Designing a minibinder against a C-type lysozyme inhibitor domain

The target was a C-type lysozyme inhibitor domain-containing protein from Desulfuromonadales, possibly just one domain of it: MKTWQIFAAVLLSATLSVGNAQADTRGVKRFACIEMRWLVPDGSETVSIEFVQRGESFARLTISPQERFRQFNFSTDAILAEGRMRLHLDKEQNKGILNLDSLSYRCYGPAEQAFSGPLMEFDLPVKP

The starting binder had 75 residues: DDFFDRFEPRSPRQRRVVERNRRRMRRLYRRYPRFYGLSYEERERLRNTPEYQRYMREKERIIDQFYEDLDALNQ

The site lay mostly on the target's strands, where charged and polar residues such as R84, R86, H88, N99 and D101 mingled with hydrophobic ones such as I97 and P118. Loops carrying E92, Q93, P110, E112 and S116 completed it. All structures here were computed, and every verdict on binding came from a predicted score for the interface, with nothing measured. Mutations always refer to the binder, and each round was built on and compared with the current lead.

Round 1 combined Q14N, S39Y and R43L, and the variant was inferior by the score. Neither it nor the starting design could be placed reliably on the target, so there were no contacts to explain the difference.

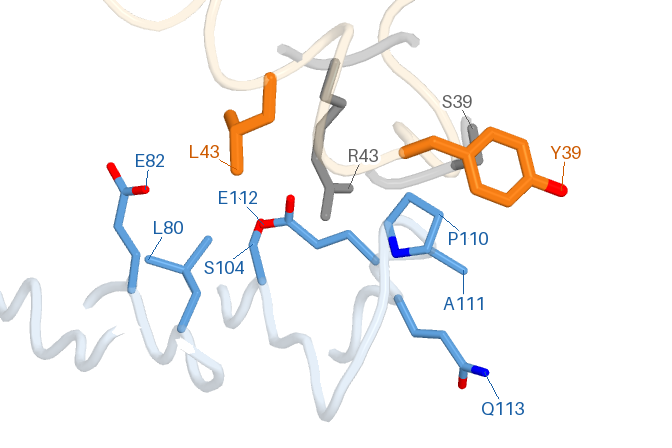
S39Y and R43L near target L80, E82 and P110 to Q113, with old side chains in gray, new ones in orange and target residues in blue. Each close-up shows one of several predicted models, with close polar atoms joined by dashes; the text goes by what most predictions agree on, which may be fewer bonds.

In round 2, S11T, S39T and R47H together were predicted to boost binding, and the variant became the current lead. The binder now had a defined position. Its H47, in helix 2, rested against target E112, while in the loops T11 grazed target Q93 and T39 made no lasting contact. Removing a positive charge from the arginine-rich binder may have helped, but no single mutation could be credited.

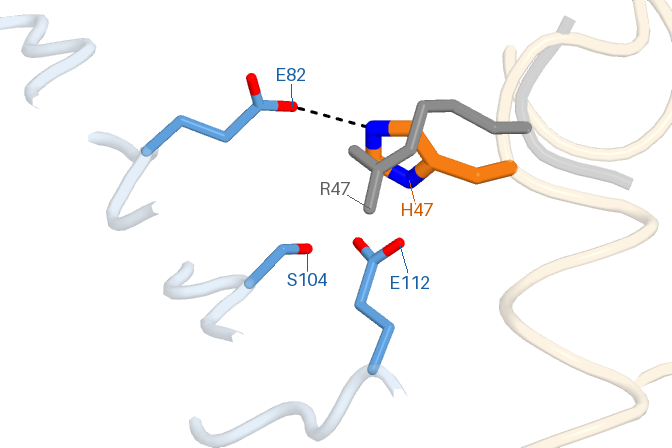
R47H beside target E82, S104 and E112, with the old binder laid onto the new pose.

Round 3 tried R43L, E60K and I63L, which were predicted to diminish binding greatly. In the lead, R43 of helix 2 lay against target A114. In helix 3, E60 touched target R84 and hydrogen-bonded to S102, and I63 leaned on target D101. The variant had no dependable placement. A lysine facing R84 could have been repelled, though the other mutations might equally have been responsible.

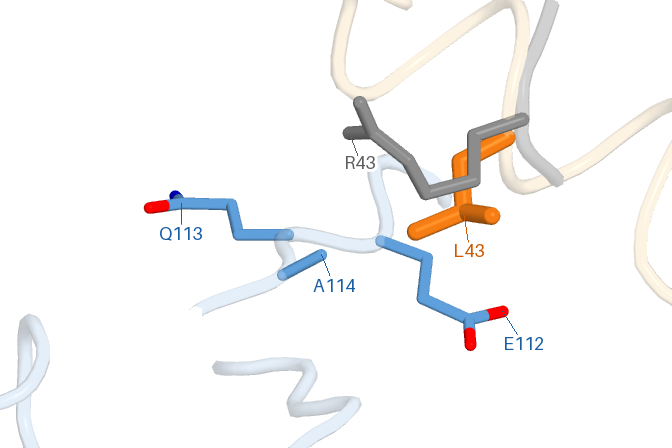
R43L near target E112, Q113 and A114, with the variant laid onto the earlier pose.

E60Y alone, in round 4, was predicted to bind more weakly. It replaced the acid next to target R84 and S102 with a bulky neutral ring, and the binder's position became uncertain. This lead may have relied on the glutamate to hold helix 3 in place.

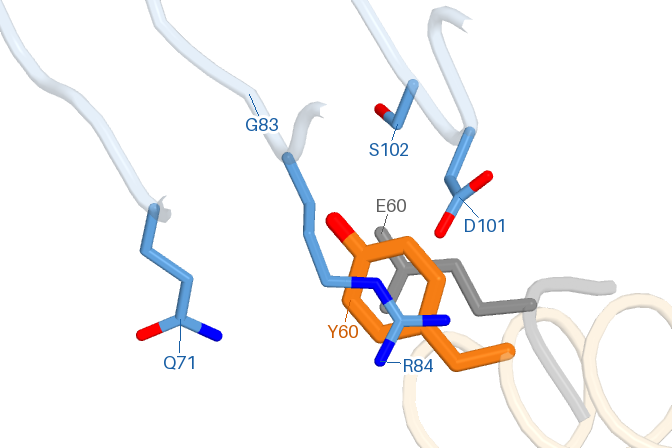
E60Y among target R84, D101 and S102.

With E44F, D64Q and L70F, round 5 was far inferior by the score. Binder E44 had touched target P110, L70 had lain against target H88, and D64 had formed salt bridges with target R84 and R86, despite sitting near the like-charged D101. No clear docking survived. Neutralizing D64 was a plausible cause, but the new phenylalanines could also have crowded the interface.

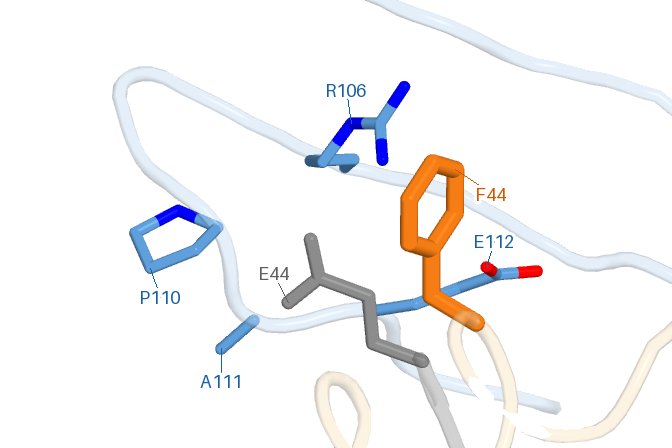
E44F near target R106, P110 and E112, with the variant superimposed on the earlier pose.

Round 6 made the single mutation D71S and was predicted to bind much more weakly. The aspartate, late in helix 3, had only brushed target H88 and L89, yet with serine the model could not settle on a placement. Such light contacts did not explain so large a drop.

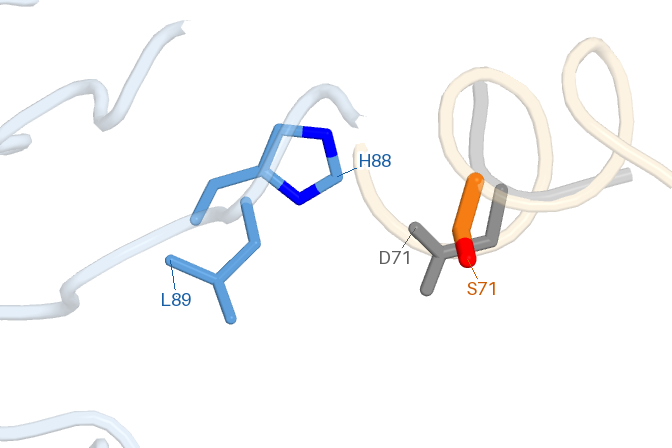
D71S beside target H88 and L89, with the variant laid onto the earlier pose.

F3L, Y40W and R43I, in round 7, were predicted to diminish binding sharply. F3, in the binder's N-terminal loop, had nestled against target N99, S116 and G117, while Y40 and R43 of helix 2 covered the target stretch from A111 to A114. Separate patches were thus disturbed at once, and the loss of a defined pose could not be traced to either.

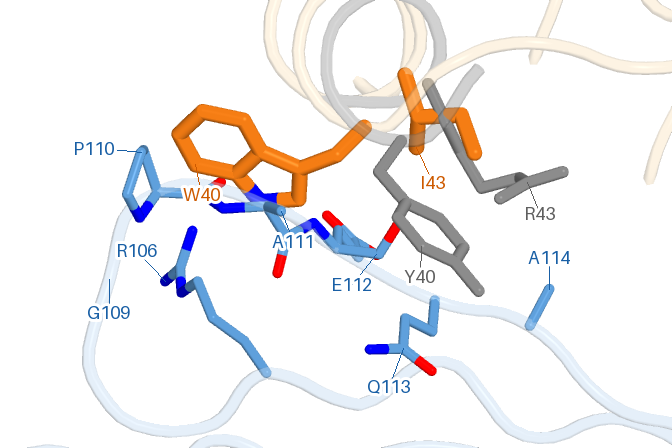
Y40W and R43I along target P110 to A114, with the variant overlaid on the earlier pose.

Round 8 introduced F7W, which was superior by the score and was carried forward. Like the phenylalanine, the tryptophan in the N-terminal loop lay on target I97 and P118. Its larger ring probably covered this hydrophobic patch more fully. An indole also offers a hydrogen-bond donor, which phenylalanine lacks.

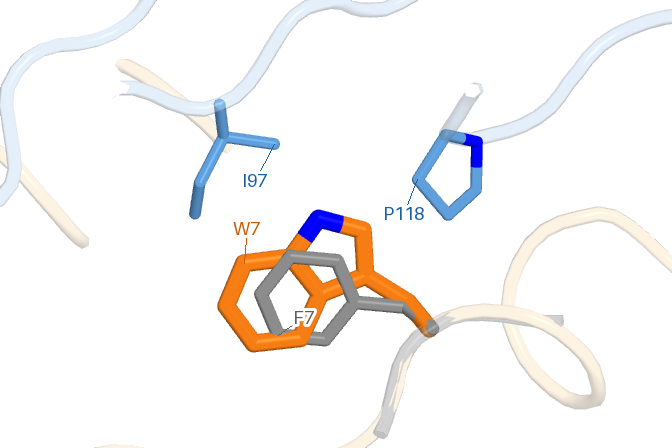
F7W against target I97 and P118.

Round 9 brought F3W, R13K and E44F, and the result was far inferior by the score. The lead had F3 against target N99, S116 and G117, R13 of helix 1 in a salt bridge with target E92, and E44 on target P110. The variant could not be positioned with confidence. Tryptophan may have been too large beside G117, or lysine too short for E92, but the mutations were not separated.

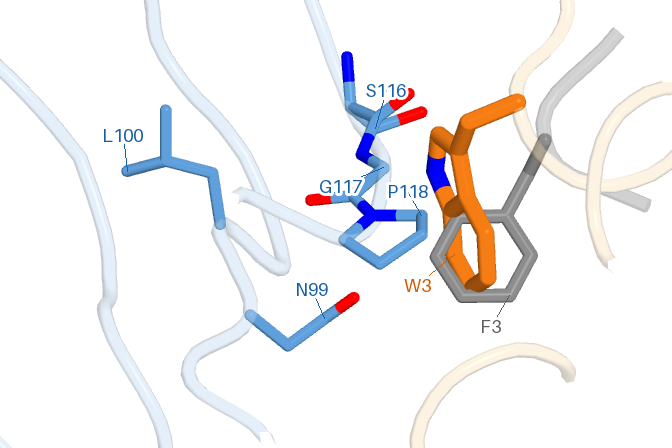
F3W near target N99, S116 and G117, with the variant laid onto the earlier pose.

K59R, in round 10, was predicted to bind more tightly and joined the lead. The lysine in helix 3 had found no consistent partner, whereas the arginine hydrogen-bonded to the backbone of target D101 and to S116. Its longer reach and broad guanidinium group probably allowed it to bridge these strand and loop residues. Binder F3 also gained contact with target L100 and D101 and a backbone hydrogen bond to S116. Meanwhile, helix 2 gave up its contacts with target P110, A111 and A114, apparently an affordable trade.

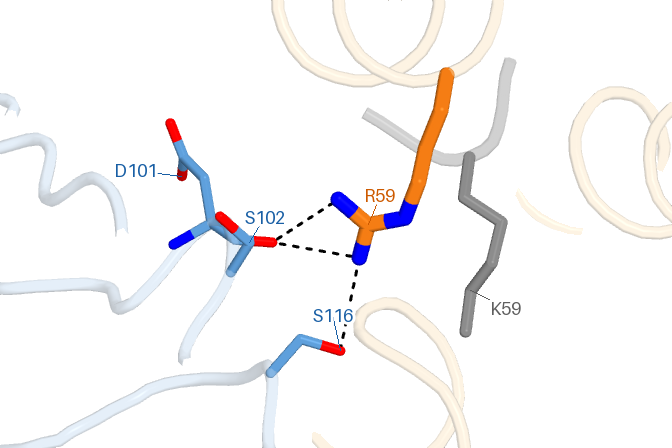
K59R with target D101, S102 and S116.

In round 11, F3Y, L70Q and N74V were predicted to diminish binding severely. F3 had been tucked among target N99 to D101, S116 and G117, L70 had rested on target H88, and N74 had hydrogen-bonded to the backbone of target L89. The variant lacked a credible pose. Valine cannot make that side-chain hydrogen bond, and the other mutations added polarity to nonpolar side chains at the interface, so any of them could have contributed.

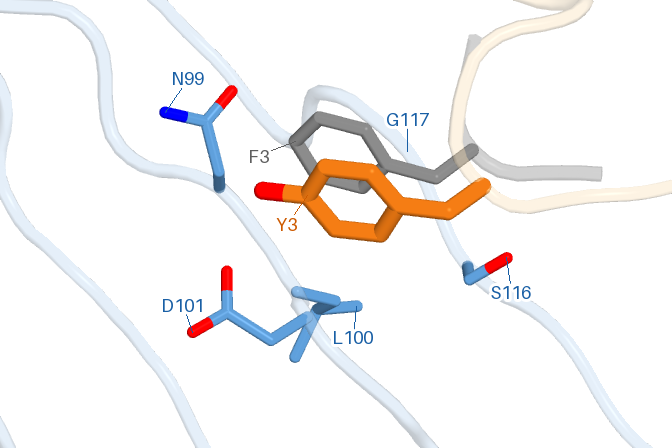
F3Y among target N99, L100, D101, S116 and G117, with the variant superimposed on the earlier pose.

The charge reversal D64R made round 12 inferior by the score. The aspartate had paired with target R84 and R86, while the arginine kept no stable contact. Together with the earlier variant containing D64Q, this suggested that the basic patch favored an acid opposite it.

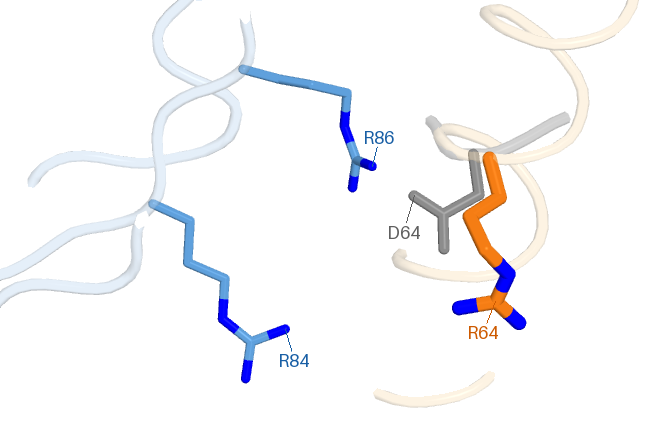
D64R facing target R84 and R86.

Round 13 tested R6M, which was predicted to bind far more weakly. In the N-terminal loop, R6 had lain against target F115 and hydrogen-bonded to the backbone of S116. With methionine, the docking became unreliable. Methionine keeps a long flexible chain but has no side-chain donor, so the guanidinium group was probably what secured this contact.

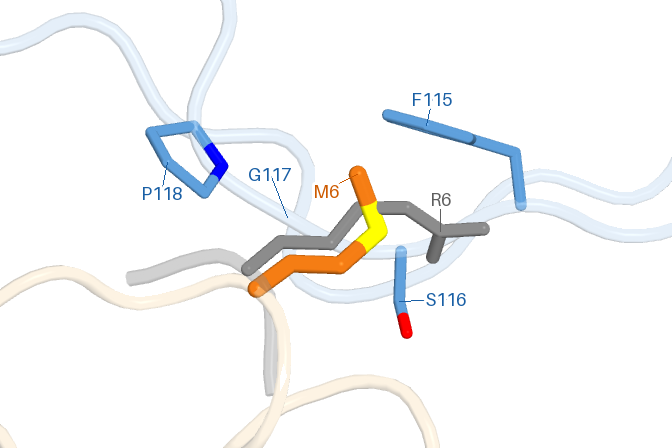
R6M beside target F115, S116 and G117.

For R43Y, round 14 gave a result far inferior by the score. In the current lead R43 formed a salt bridge with target E112, and the tyrosine exchanged this for a hydrogen bond to target E82. Elsewhere, binder F3 lost contact with target L100 and D101, E60 lost its salt bridge to target R84, and D64 came close to the like-charged D101. The charge pair at the edge of the site seemed to help keep the whole binder aligned.

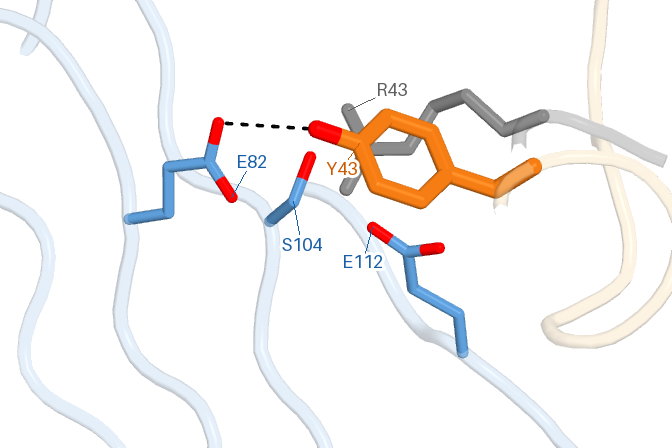
R43Y near target E82, S104 and E112.

Round 15 took F3L by itself and was predicted to diminish binding. Leucine kept the backbone hydrogen bond to target S116 and still touched S116 and G117, but no longer reached N99, L100 or D101. Binder W7 lost a hydrogen bond to target N99, Y67 of helix 3 lost its packing and hydrogen bond with target D101, and D64 again approached that acid. The phenyl ring appeared to fill a space that also supported its neighbors' contacts.

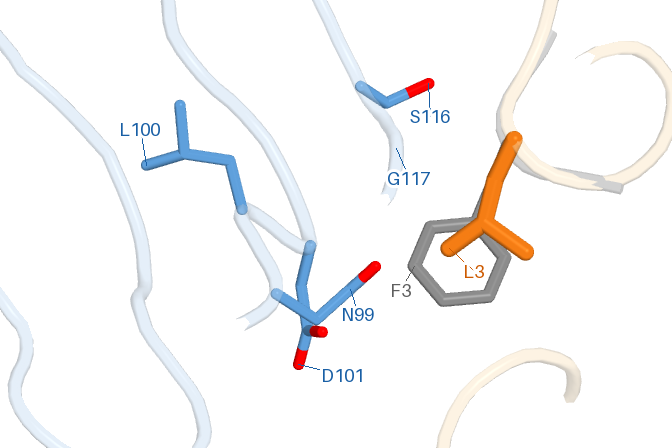
F3L among target N99, L100, D101, S116 and G117.

W7S, E41Y and E60A, in round 16, were predicted to bind much more weakly. Serine removed the ring that covered target I97 and P118 and hydrogen-bonded to N99, and alanine removed the salt bridge to target R84. Binder E41 had only skimmed target P110. No convincing placement remained, plausibly because of the two truncations, although neither was tested alone.

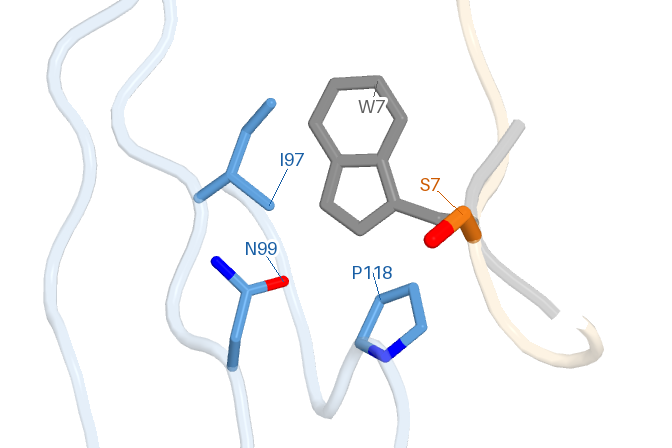
W7S near target I97, N99 and P118, with the variant laid onto the earlier pose.

Round 17 returned to E60Y, which was predicted to boost binding and entered the lead. The tyrosine gave up the salt bridge to target R84 but lay against both R84 and S102 and hydrogen-bonded to S102. The same mutation had been inferior in round 4, and the leads differed only by F7W and K59R. These may have steadied the binder enough for the ring's broader contact to outweigh the lost charge.

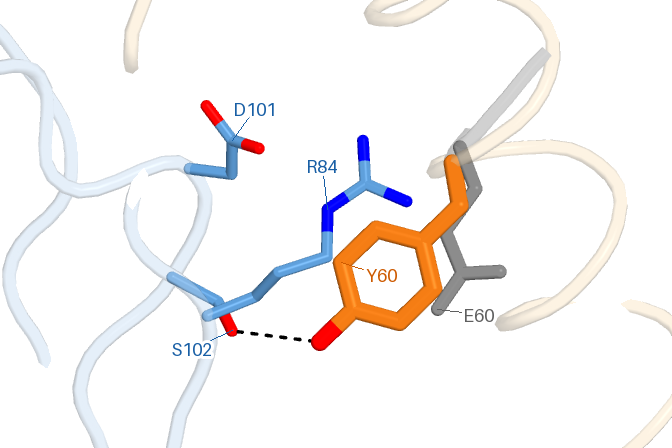
E60Y with target R84, D101 and S102.

Round 18 combined E8K, E41D and R43I and was inferior by the score. Binder position 8 had no persistent partner before or after, D41 lost the faint touch on target P110, and I43 made no lasting contact in place of the salt bridge to target E112. That lost bridge was the likeliest cause, in keeping with R43Y, though it was not isolated here.

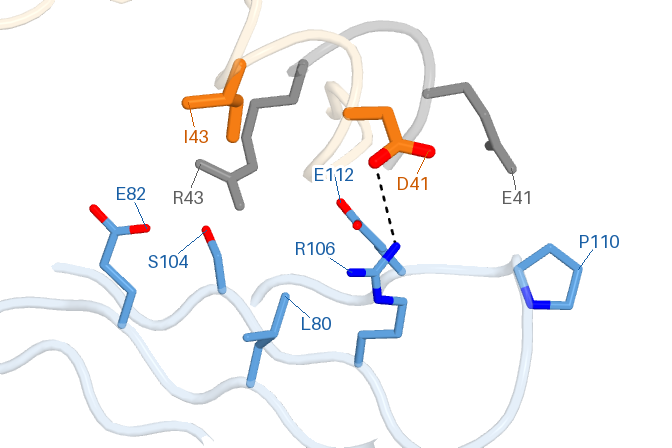
R43I and E41D near target R106, P110 and E112.

The best design was the round 17 lead, carrying F7W, S11T, S39T, R47H, K59R and E60Y. It was far superior to the start by the score, and its interface was predicted with confidence: DDFFDRWEPRTPRQRRVVERNRRRMRRLYRRYPRFYGLTYEERERLHNTPEYQRYMRERYRIIDQFYEDLDALNQ

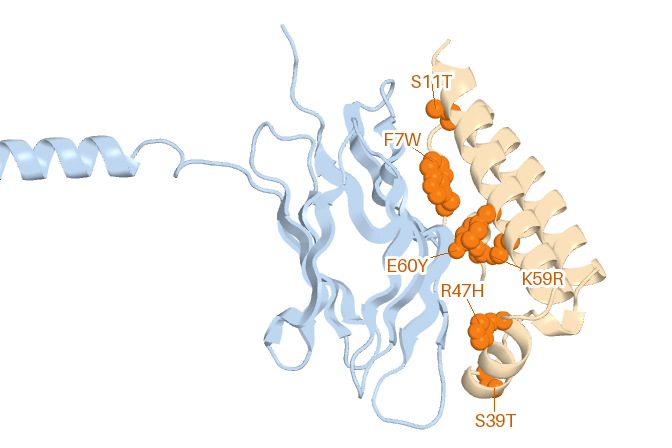
The whole final complex, with the target in pale blue, the binder in pale orange and side chains that differ from the start as orange spheres.

The predictions favored a binder that held this target with both its N-terminal loop and helix 3. The loop did best with phenylalanine at 3 between target N99 to D101 and S116, arginine at 6 against target F115 and the S116 backbone, and tryptophan at 7 over target I97 and P118. Helix 3 did best with arginine at 59 bridging target D101 and S116, and an acid at 64 facing target R84. Tyrosine at 60 was favored only once W7 and R59 were present. Binder I63, Y67 and L70 completed the modelled surface across target D101, R86 and H88. Around the rim, R43 paired with target E112, Y40 lay on target R106 and E112, R10 paired with target E121, and Q14 hydrogen-bonded to target D90.

The predictions argued against shrinking F3, removing the charge of R6 or R43, reversing that of D64, or replacing D71 with serine, however peripheral it looked. They also suggested that a mutation disfavored in one background can deserve another try after its neighbors have changed.